# Substitutions in a minibinder against glycine cleavage system H protein

The target was the glycine cleavage system H protein from Nitrososphaerota, or possibly one domain of it. Its binding site comprised a strand with flanking residues (Arg70 to Arg76), a largely nonpolar patch around Tyr61 and Pro62, and the charged Arg49, Arg55 and Glu67.

Target sequence: MSERRSVQERLLTYDNLWVKIEQRSPTPMIRVGIKDTVLKTIGQVEAFRALPKGRCVNKGYPFGSIEHGRKIIILRSPVTGSIVEVNEEVIKNSQLINEDPYGKGWIAVLKPNNIEELNALL

Starting binder, 64 residues: DEEEEALMAFFANAGEVDADELLRMDRPLLRREAANKDAPDGSEKRRQIADFAEMMLERLEERR

Predicted structure:
């Protein structure tokens, strides 16, 4: 078993988000959600909102928000590209973010304009 | 427009905001910025901020 370079070294992060590269045809995409370490700090997510599918986003600029009490956490895109999916189940039931942050609690899938941008996440 | 530039800078730099602070934000400015989301020759960053401002206005209305 030659996994000195374990798959866990590939857990990508950006700001408050975990990032997973999904190899899709015709181009790779990224799936994002809220890191569990961030969730431990902010507590129960009471709402999640995002710009709708189809919108263009710029790296470092806001695409969504999560809320707890009076705090609103601004979520920023890891890439310049577009929103291809927003998790509507999380919109309806933001508790999924806390219950299963790396699974059912994913929040968006983004398509980078330039796949070379993904190198900055590695 | 200086007001629009200030709003862009606020959303570009804020990581976290207080909801009460947002409720005190100038709603006419936010509505004007949200209307820019459809501007045909605005920058992509400007359009993104405008879309986000509209989303935040809608969320504030839901909370109240």
């Amino acid at each position: 078993m030659s996994e000195r370079r374990s798959v866990q070294e590939r857990l990508l992060t950006y700001d408050n988000l975990w990032v997973k590269i999904e190899q899709r045809s015709p181009t790779p995409m990224i799936r994002v959600g809220i890191k569990d370490t961030v969730l431990k700090t902010i507590g129960q997510v009471e709402a999640f909102r995002a710009l709708p599918k189809g919108r263009c986003v710029n790296k470092g600029y806001p695409f969504g928000s999560i809320e707890h009490g009076r705090k609103i956490i601004i979520l920023r895109s890891p890439v310049t590209g577009s929103i291809v999916e927003v998790n509507e189940e999380v919109i309806k039931n933001s508790q999924l973010i806390n219950e299963d942050p790396y699974g059912k609690g994913w929040i968006a899938v983004l398509k980078p304009n330039n796949i070379e941008e993904l190198n900055a996440l590695l | 427009d200086e007001e629009e530039e200030a709003l862009m800078a606020f959303f570009a730099n804020a990581g976290e905001v207080d909801a009460d602070e947002l409720l005190r934000m100038d709603r006419p400015l936010l509505r004007r910025e949200a209307a820019n989301k459809d501007a045909p020759d605005g920058s992509e960053k400007r359009r993104q901020i405008a879309d986000f401002a509209e989303m935040m206005l809608e969320r504030l209305e839901e909370r109240r």

All structures and binding changes were computed, and none was measured in the laboratory. Each step made substitutions in the baseline, the best binder up to that point, and was compared with it.

## Step 1: Lys45Phe and Glu62Arg

Binder Lys45 lay against target Asn58 and Tyr61, and Glu62 formed a salt bridge with target Arg49. The predicted outcome was a loss of binding, and the baseline stood. Phe45 kept the same partners, but Arg62 placed a positive charge beside target Arg49, so repulsion plausibly contributed.

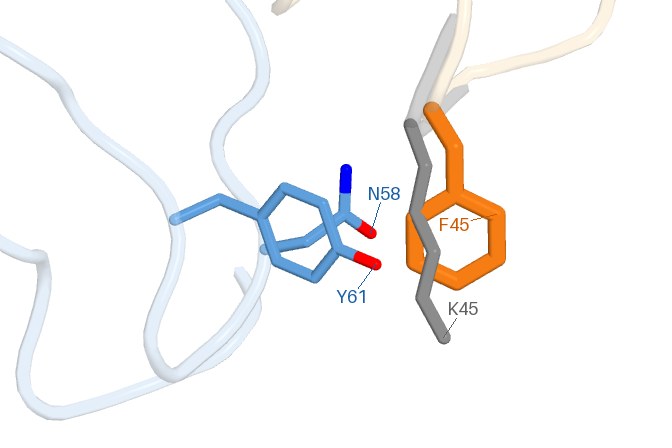
Lys45Phe near target Asn58 and Tyr61, with the old side chain gray, the new one orange and target residues blue. The close-ups each come from a single predicted structure, whose polar contacts are dashed; the text counts only contacts that most of the models share.

## Step 2: Asp51Glu and Met56Leu

In the binder's fourth helix, Asp51 paired with target Arg55, and Met56 touched target Ser65 and Ile72. Modelled binding strength grew, and this variant became the baseline. Glu51 preserved the salt bridge, while Leu56 contacted only Ile72. A longer acid or a less flexible hydrophobic side chain may have fitted better.

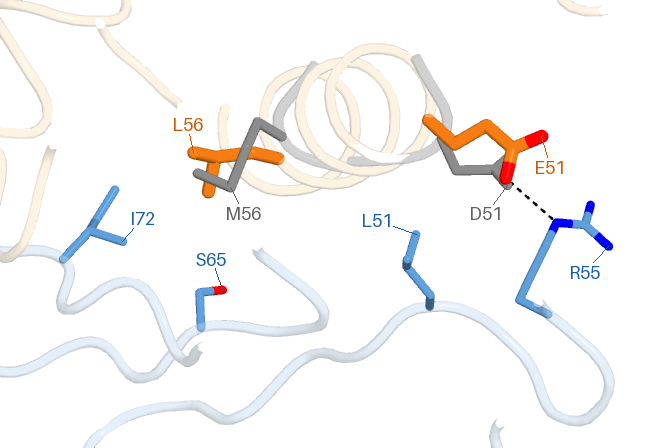
Met56Leu and Asp51Glu with target Leu51, Arg55, Ser65 and Ile72.

## Step 3: Asp18Ser and Ala19Val

Binder Asp18 now paired with target Lys71, while Ala19 touched target Ile72 and hydrogen-bonded to the Arg70 backbone. Predicted binding improved, and both substitutions were carried forward. Ser18 gave up the salt bridge, but binder Glu16 took it over. Val19 kept the backbone bond and rested on Arg70, perhaps adding useful nonpolar surface.

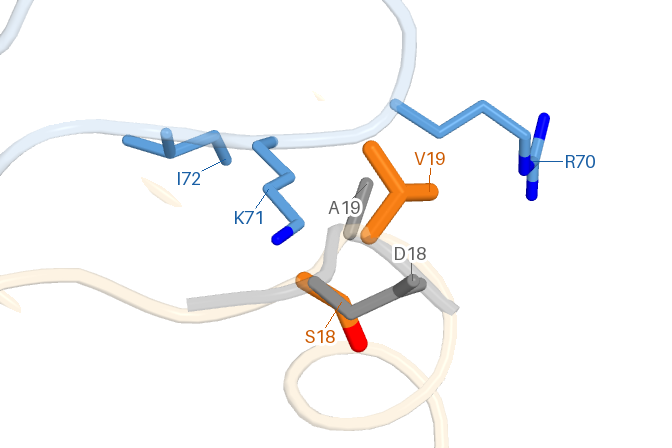
Ala19Val and Asp18Ser with target Arg70, Lys71 and Ile72.

## Step 4: Phe11Leu and Asp41Ala

Phe11, in the binder's first helix, rested on target Ile74, whereas the loop residue Asp41 had no stable target contact. The variant lost predicted affinity and was discarded. Leu11 retained a backbone hydrogen bond to target Arg76 but no longer reached Ile74, a possible cost of its smaller size. Ala41 made no lasting contact.

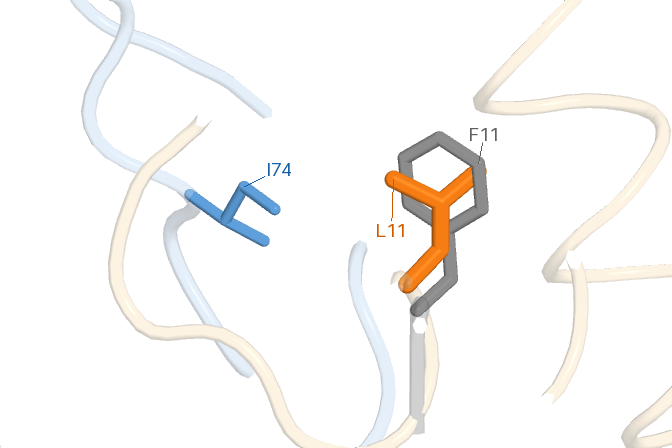
Phe11Leu beside target Ile74.

## Step 5: Met25Glu and Glu44Ala

Binder Met25 had no consistent target partner, and Glu44 only grazed target Asn58. The variant was expected to bind far less avidly than the baseline and was dropped. Neither position changed its contacts, leaving the result unexplained at the interface.

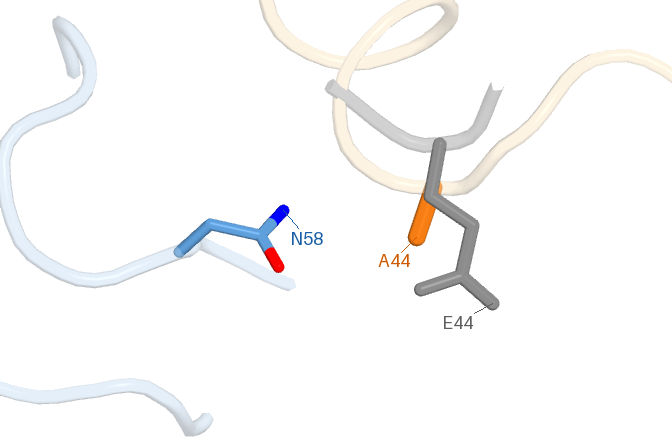
Glu44Ala beside target Asn58.

## Step 6: Phe11Leu and Ser18Asp

Binder Phe11 covered target Ile74, and Ser18 brushed target Arg70 and Lys71. The computed outcome was a loss, so the baseline remained. Asp18 recovered its salt bridge to Lys71, but Leu11 again fell short of Ile74, and the ion pair may not have compensated.

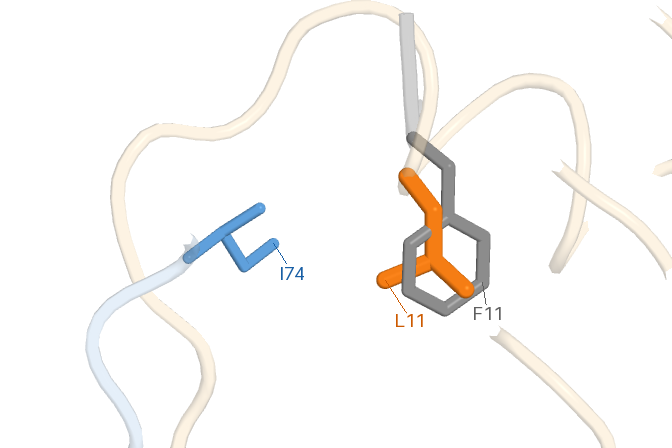
Phe11Leu near target Ile74.

## Step 7: Phe11Ile and Glu44His

Binder Phe11 lay on target Ile74, with Glu44 at the fringe of target Asn58. Predicted binding strength shrank sharply, and the variant was set aside. Ile11 lost the Ile74 contact, and His44 remained peripheral. These modest changes did not account for so large a decline.

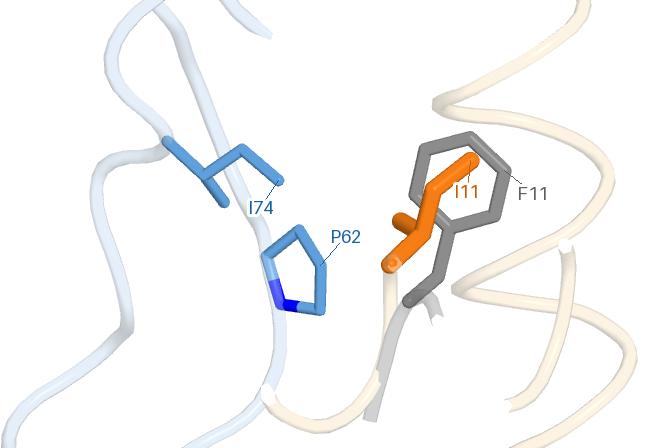
Phe11Ile with target Pro62 and Ile74.

## Step 8: Phe11Leu, Ser18Asp and Glu33Val

Binder Phe11 contacted target Ile74, Ser18 skimmed target Arg70 and Lys71, and Glu33, in the third helix, had no steady partner on the target. Modelled binding improved, and all three substitutions entered the baseline. Asp18 paired with Lys71, and binder Val17 shifted from target Ile72 to Ile74, which Leu11 had vacated.

Only Glu33Val distinguished this variant from that of step 6, so it accounted for the difference between them. Val33 made no stable target contact, suggesting an indirect effect on the binder's fold or positioning.

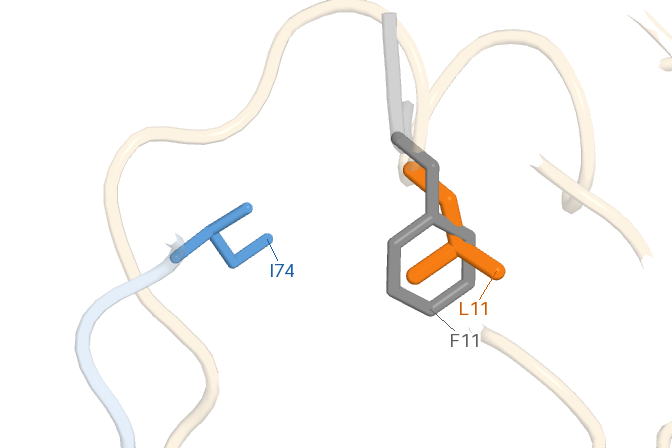
Phe11Leu next to target Ile74.

## Step 9: Ala12Gln and Met55His

Binder Ala12 hydrogen-bonded through its backbone to target Arg76, and Met55 lay across target Arg49, Ala50, Leu51 and Gly64. The variant lost predicted affinity and was not kept. Gln12 added packing and a hydrogen bond with target Tyr61, but His55 lost Arg49 and Gly64. A rigid, polar ring probably filled this surface less well than flexible methionine.

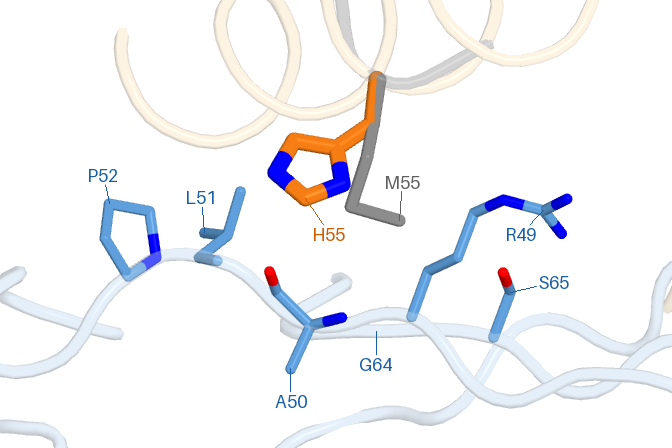
Met55His with target Arg49, Ala50, Leu51 and Gly64.

## Step 10: Leu11Gln, Ala12Trp and Val19Met

The binder backbone at Leu11 and Ala12 bonded to target Arg76, while Val19 touched target Arg70, Lys71 and Ile72. The variant was predicted to bind much less avidly, and the baseline held. Met19 reached target Glu67, but backbone bonds to Arg76 disappeared at binder positions 11, 12 and 14. The bulky tryptophan may have displaced this segment.

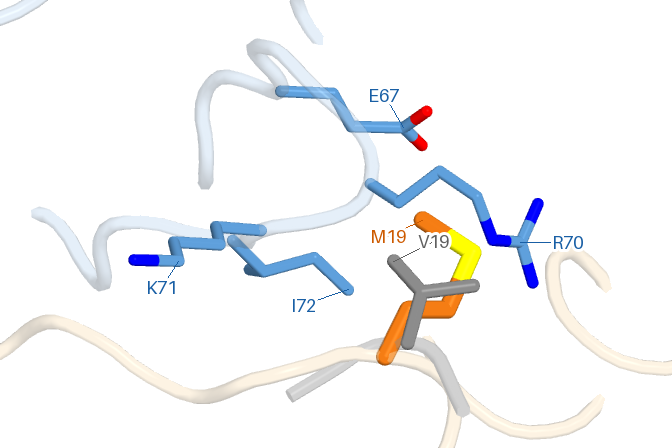
Val19Met with target Glu67, Arg70, Lys71 and Ile72.

## Step 11: Gly15Trp and Lys45Phe

Binder Gly15 made a backbone hydrogen bond with target Ile74, and Lys45 touched target Asn58 and Tyr61. The modelled outcome was a large loss, and neither substitution was retained. Trp15 kept the bond and reached target Asn16, while Phe45 contacted only Tyr61. Binder Gln48 lost its bonds to the target Tyr61 and Pro62 backbone, suggesting that the added bulk disturbed the fit.

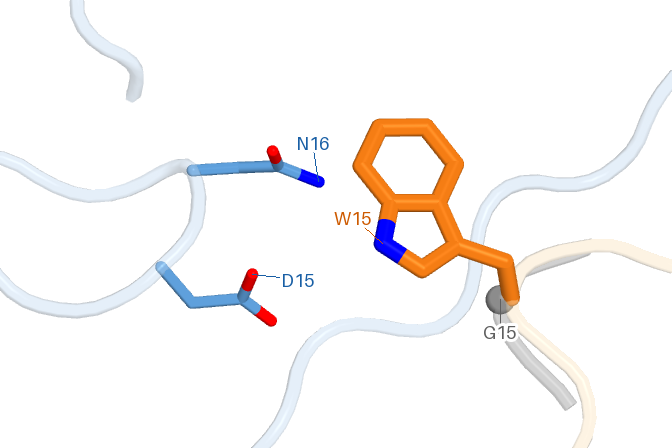
Gly15Trp with target Asp15 and Asn16.

## Step 12: Val19Tyr and Gln48Leu

Binder Val19 lay along target Arg70 to Ile72, and Gln48 hydrogen-bonded to target Asn58 and the backbone of Asn58, Tyr61 and Pro62. Computed binding strength fell steeply, leaving the baseline unchanged. Tyr19 touched only Arg70, and Leu48 merely rested on target Val57 and Asn58. Leucine lacks a side-chain amide, and the lost hydrogen bonds were a likely contributor.

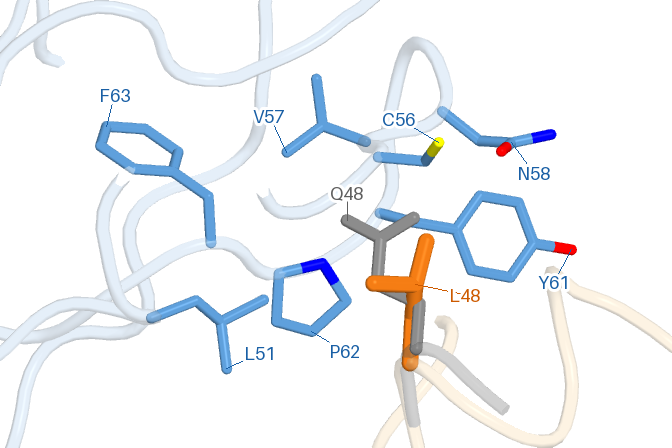
Gln48Leu with target Val57, Asn58, Tyr61 and Pro62.

## Step 13: Leu23Tyr and Leu57Ile

Binder Leu23 scarcely reached target Arg70, and Leu57 had no persistent target contact. Predicted binding was essentially unchanged, and the baseline was retained. Both new side chains stayed equally uninvolved, which probably explained the tolerance.

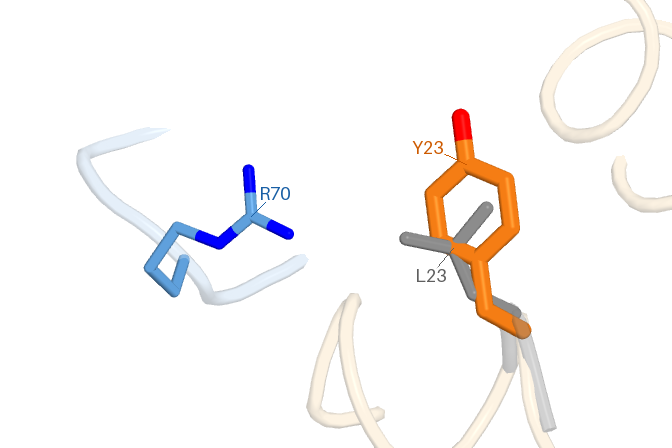
Leu23Tyr beside target Arg70.

## Step 14: Ala14Leu, Val19Gln and Arg59Tyr

Binder Ala14 bonded through its backbone to target Arg76, and Val19 lay along target Arg70 to Ile72. Binder Arg59 paired with target Glu67, despite the nearby target Arg49 and Arg70. The variant lost much of its predicted affinity and was discarded. Leu14 reached target Ile74, while binder Val17 lost it and Leu11 lost its Arg76 bond. Gln19 touched only Arg70, and Tyr59 replaced the salt bridge with packing on target Glu67 and Ile72. Any of these losses could have mattered.

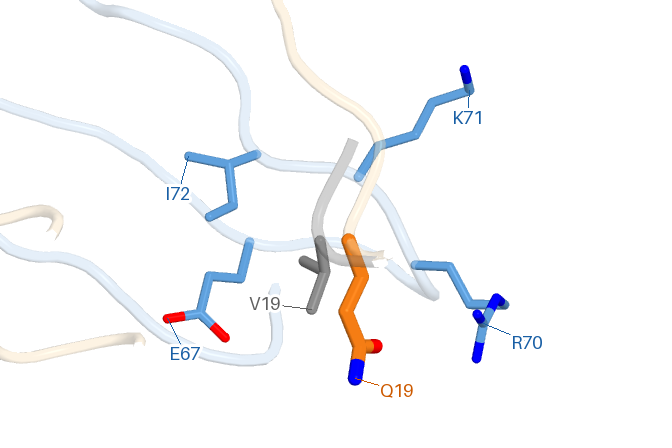
Val19Gln with target Glu67, Arg70, Lys71 and Ile72.

## Step 15: Glu51Asp and Arg59His

Binder Glu51 and Arg59 formed salt bridges with target Arg55 and Glu67, respectively. The variant was expected to bind less avidly and was not adopted. Asp51 kept its bridge, whereas His59 made hydrogen bonds to target Arg49 and Glu67. Pairing with Glu67 may have been worth more than relief from neighboring positive charges, although the shorter acid could also have contributed.

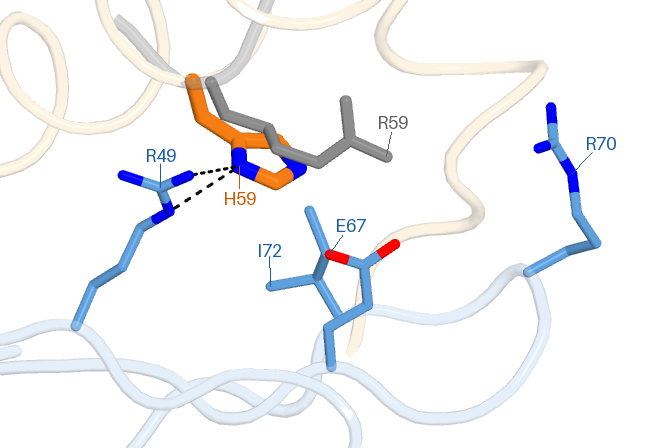
Arg59His with target Arg49, Glu67, Arg70 and Ile72.

## Step 16: Leu11His and Ile49Met

Binder Leu11 made a backbone bond to target Arg76, and Ile49 rested on target Tyr61. The predicted outcome was a large loss, and the baseline stood. His11 kept its bond and Met49 extended to target Pro62. However, binder Ala14, Glu16 and Gln48 lost their Arg76 bond, Lys71 salt bridge and Pro62 packing, respectively, suggesting a wider shift.

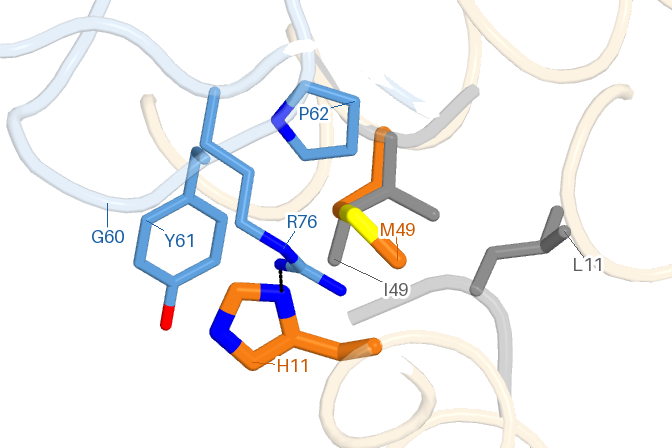
Leu11His and Ile49Met with target Gly60, Tyr61, Pro62 and Arg76.

## Step 17: Asn13Glu, Gly15Met and Glu51Tyr

Binder Asn13 grazed target Arg76, Gly15 bonded to the target Ile74 backbone, and Glu51 paired with target Arg55. Modelled binding strength dropped sharply, and the variant was set aside. The binder could not be placed reliably, so its new contacts were unknown. Losing glycine's conformational freedom or the acid at 51 might have contributed.

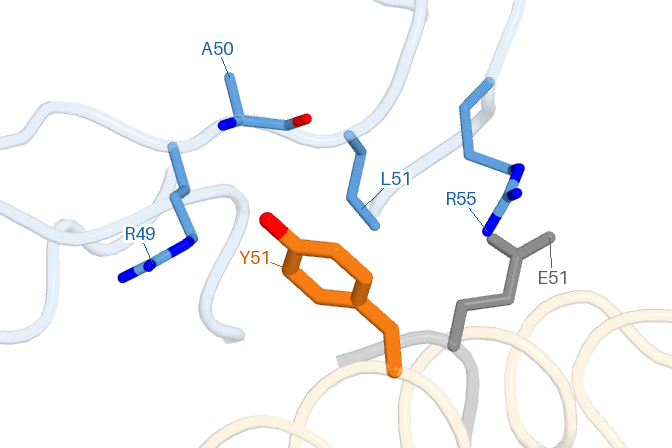
Glu51Tyr with target Arg49, Ala50, Leu51 and Arg55.

## Step 18: Ala14Leu and Gln48Ile

Binder Ala14 bonded to target Arg76, and Gln48 hydrogen-bonded to the target loop from Asn58 to Pro62. Predicted binding was reduced, and the baseline was kept. Ile48 touched target Cys56, Val57 and Asn58 without those hydrogen bonds. Leu14 again reached target Ile74 as binder Val17 lost it and Leu11 lost its Arg76 bond, suggesting crowding.

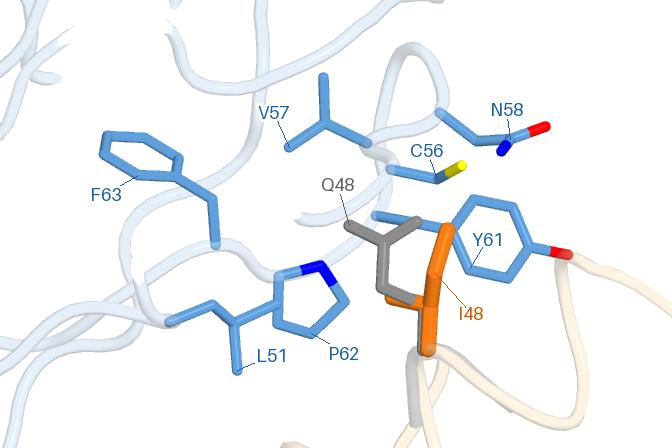
Gln48Ile with target Cys56, Val57, Asn58, Tyr61 and Pro62.

## The final design

The best design came from step 8 and carried Phe11Leu, Ala19Val, Glu33Val, Asp51Glu and Met56Leu, with Asp18 restored. Its interface was modelled with confidence, and its predicted binding was far better than that of the starting binder.

Final sequence: DEEEEALMAFLANAGEVDVDELLRMDRPLLRRVAANKDAPDGSEKRRQIAEFAEMLLERLEERR

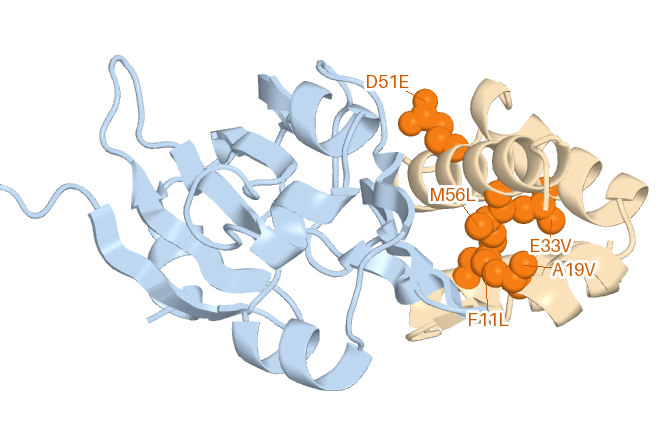
The final complex, with the target pale blue, the binder pale orange and side chains differing from the start as orange spheres.

## What the target wants from a binder

The predictions favored a binder whose backbone paired with target Ile74, Ile72 and Arg70 through positions 15, 17 and 19, and bonded to target Arg76 through 11, 12 and 14. Compact side chains suited this stretch: alanine at 12 and 14, glycine at 15, and valine at 17 and 19.

On the binder's fourth helix, they favored Gln48 for hydrogen bonding to the target loop, with hydrophobic Ile49, Phe52, Met55 and Leu56 covering the adjacent surface. Binder acids at 16, 18, 20, 51 and 62 complemented target Lys71, Arg70, Arg55 and Arg49, while binder Arg59 paired with target Glu67. Away from the interface, Val33 helped in the one background tested.

The predictions disfavored variants with added bulk at 12, 14 or 15, side chains larger than valine at 19, a nonpolar residue at 48, an uncharged one at 59 or a positive one at 62. Because substitutions came in groups, these preferences remain inferences, and positions 17, 52, 16 and 20 were never varied.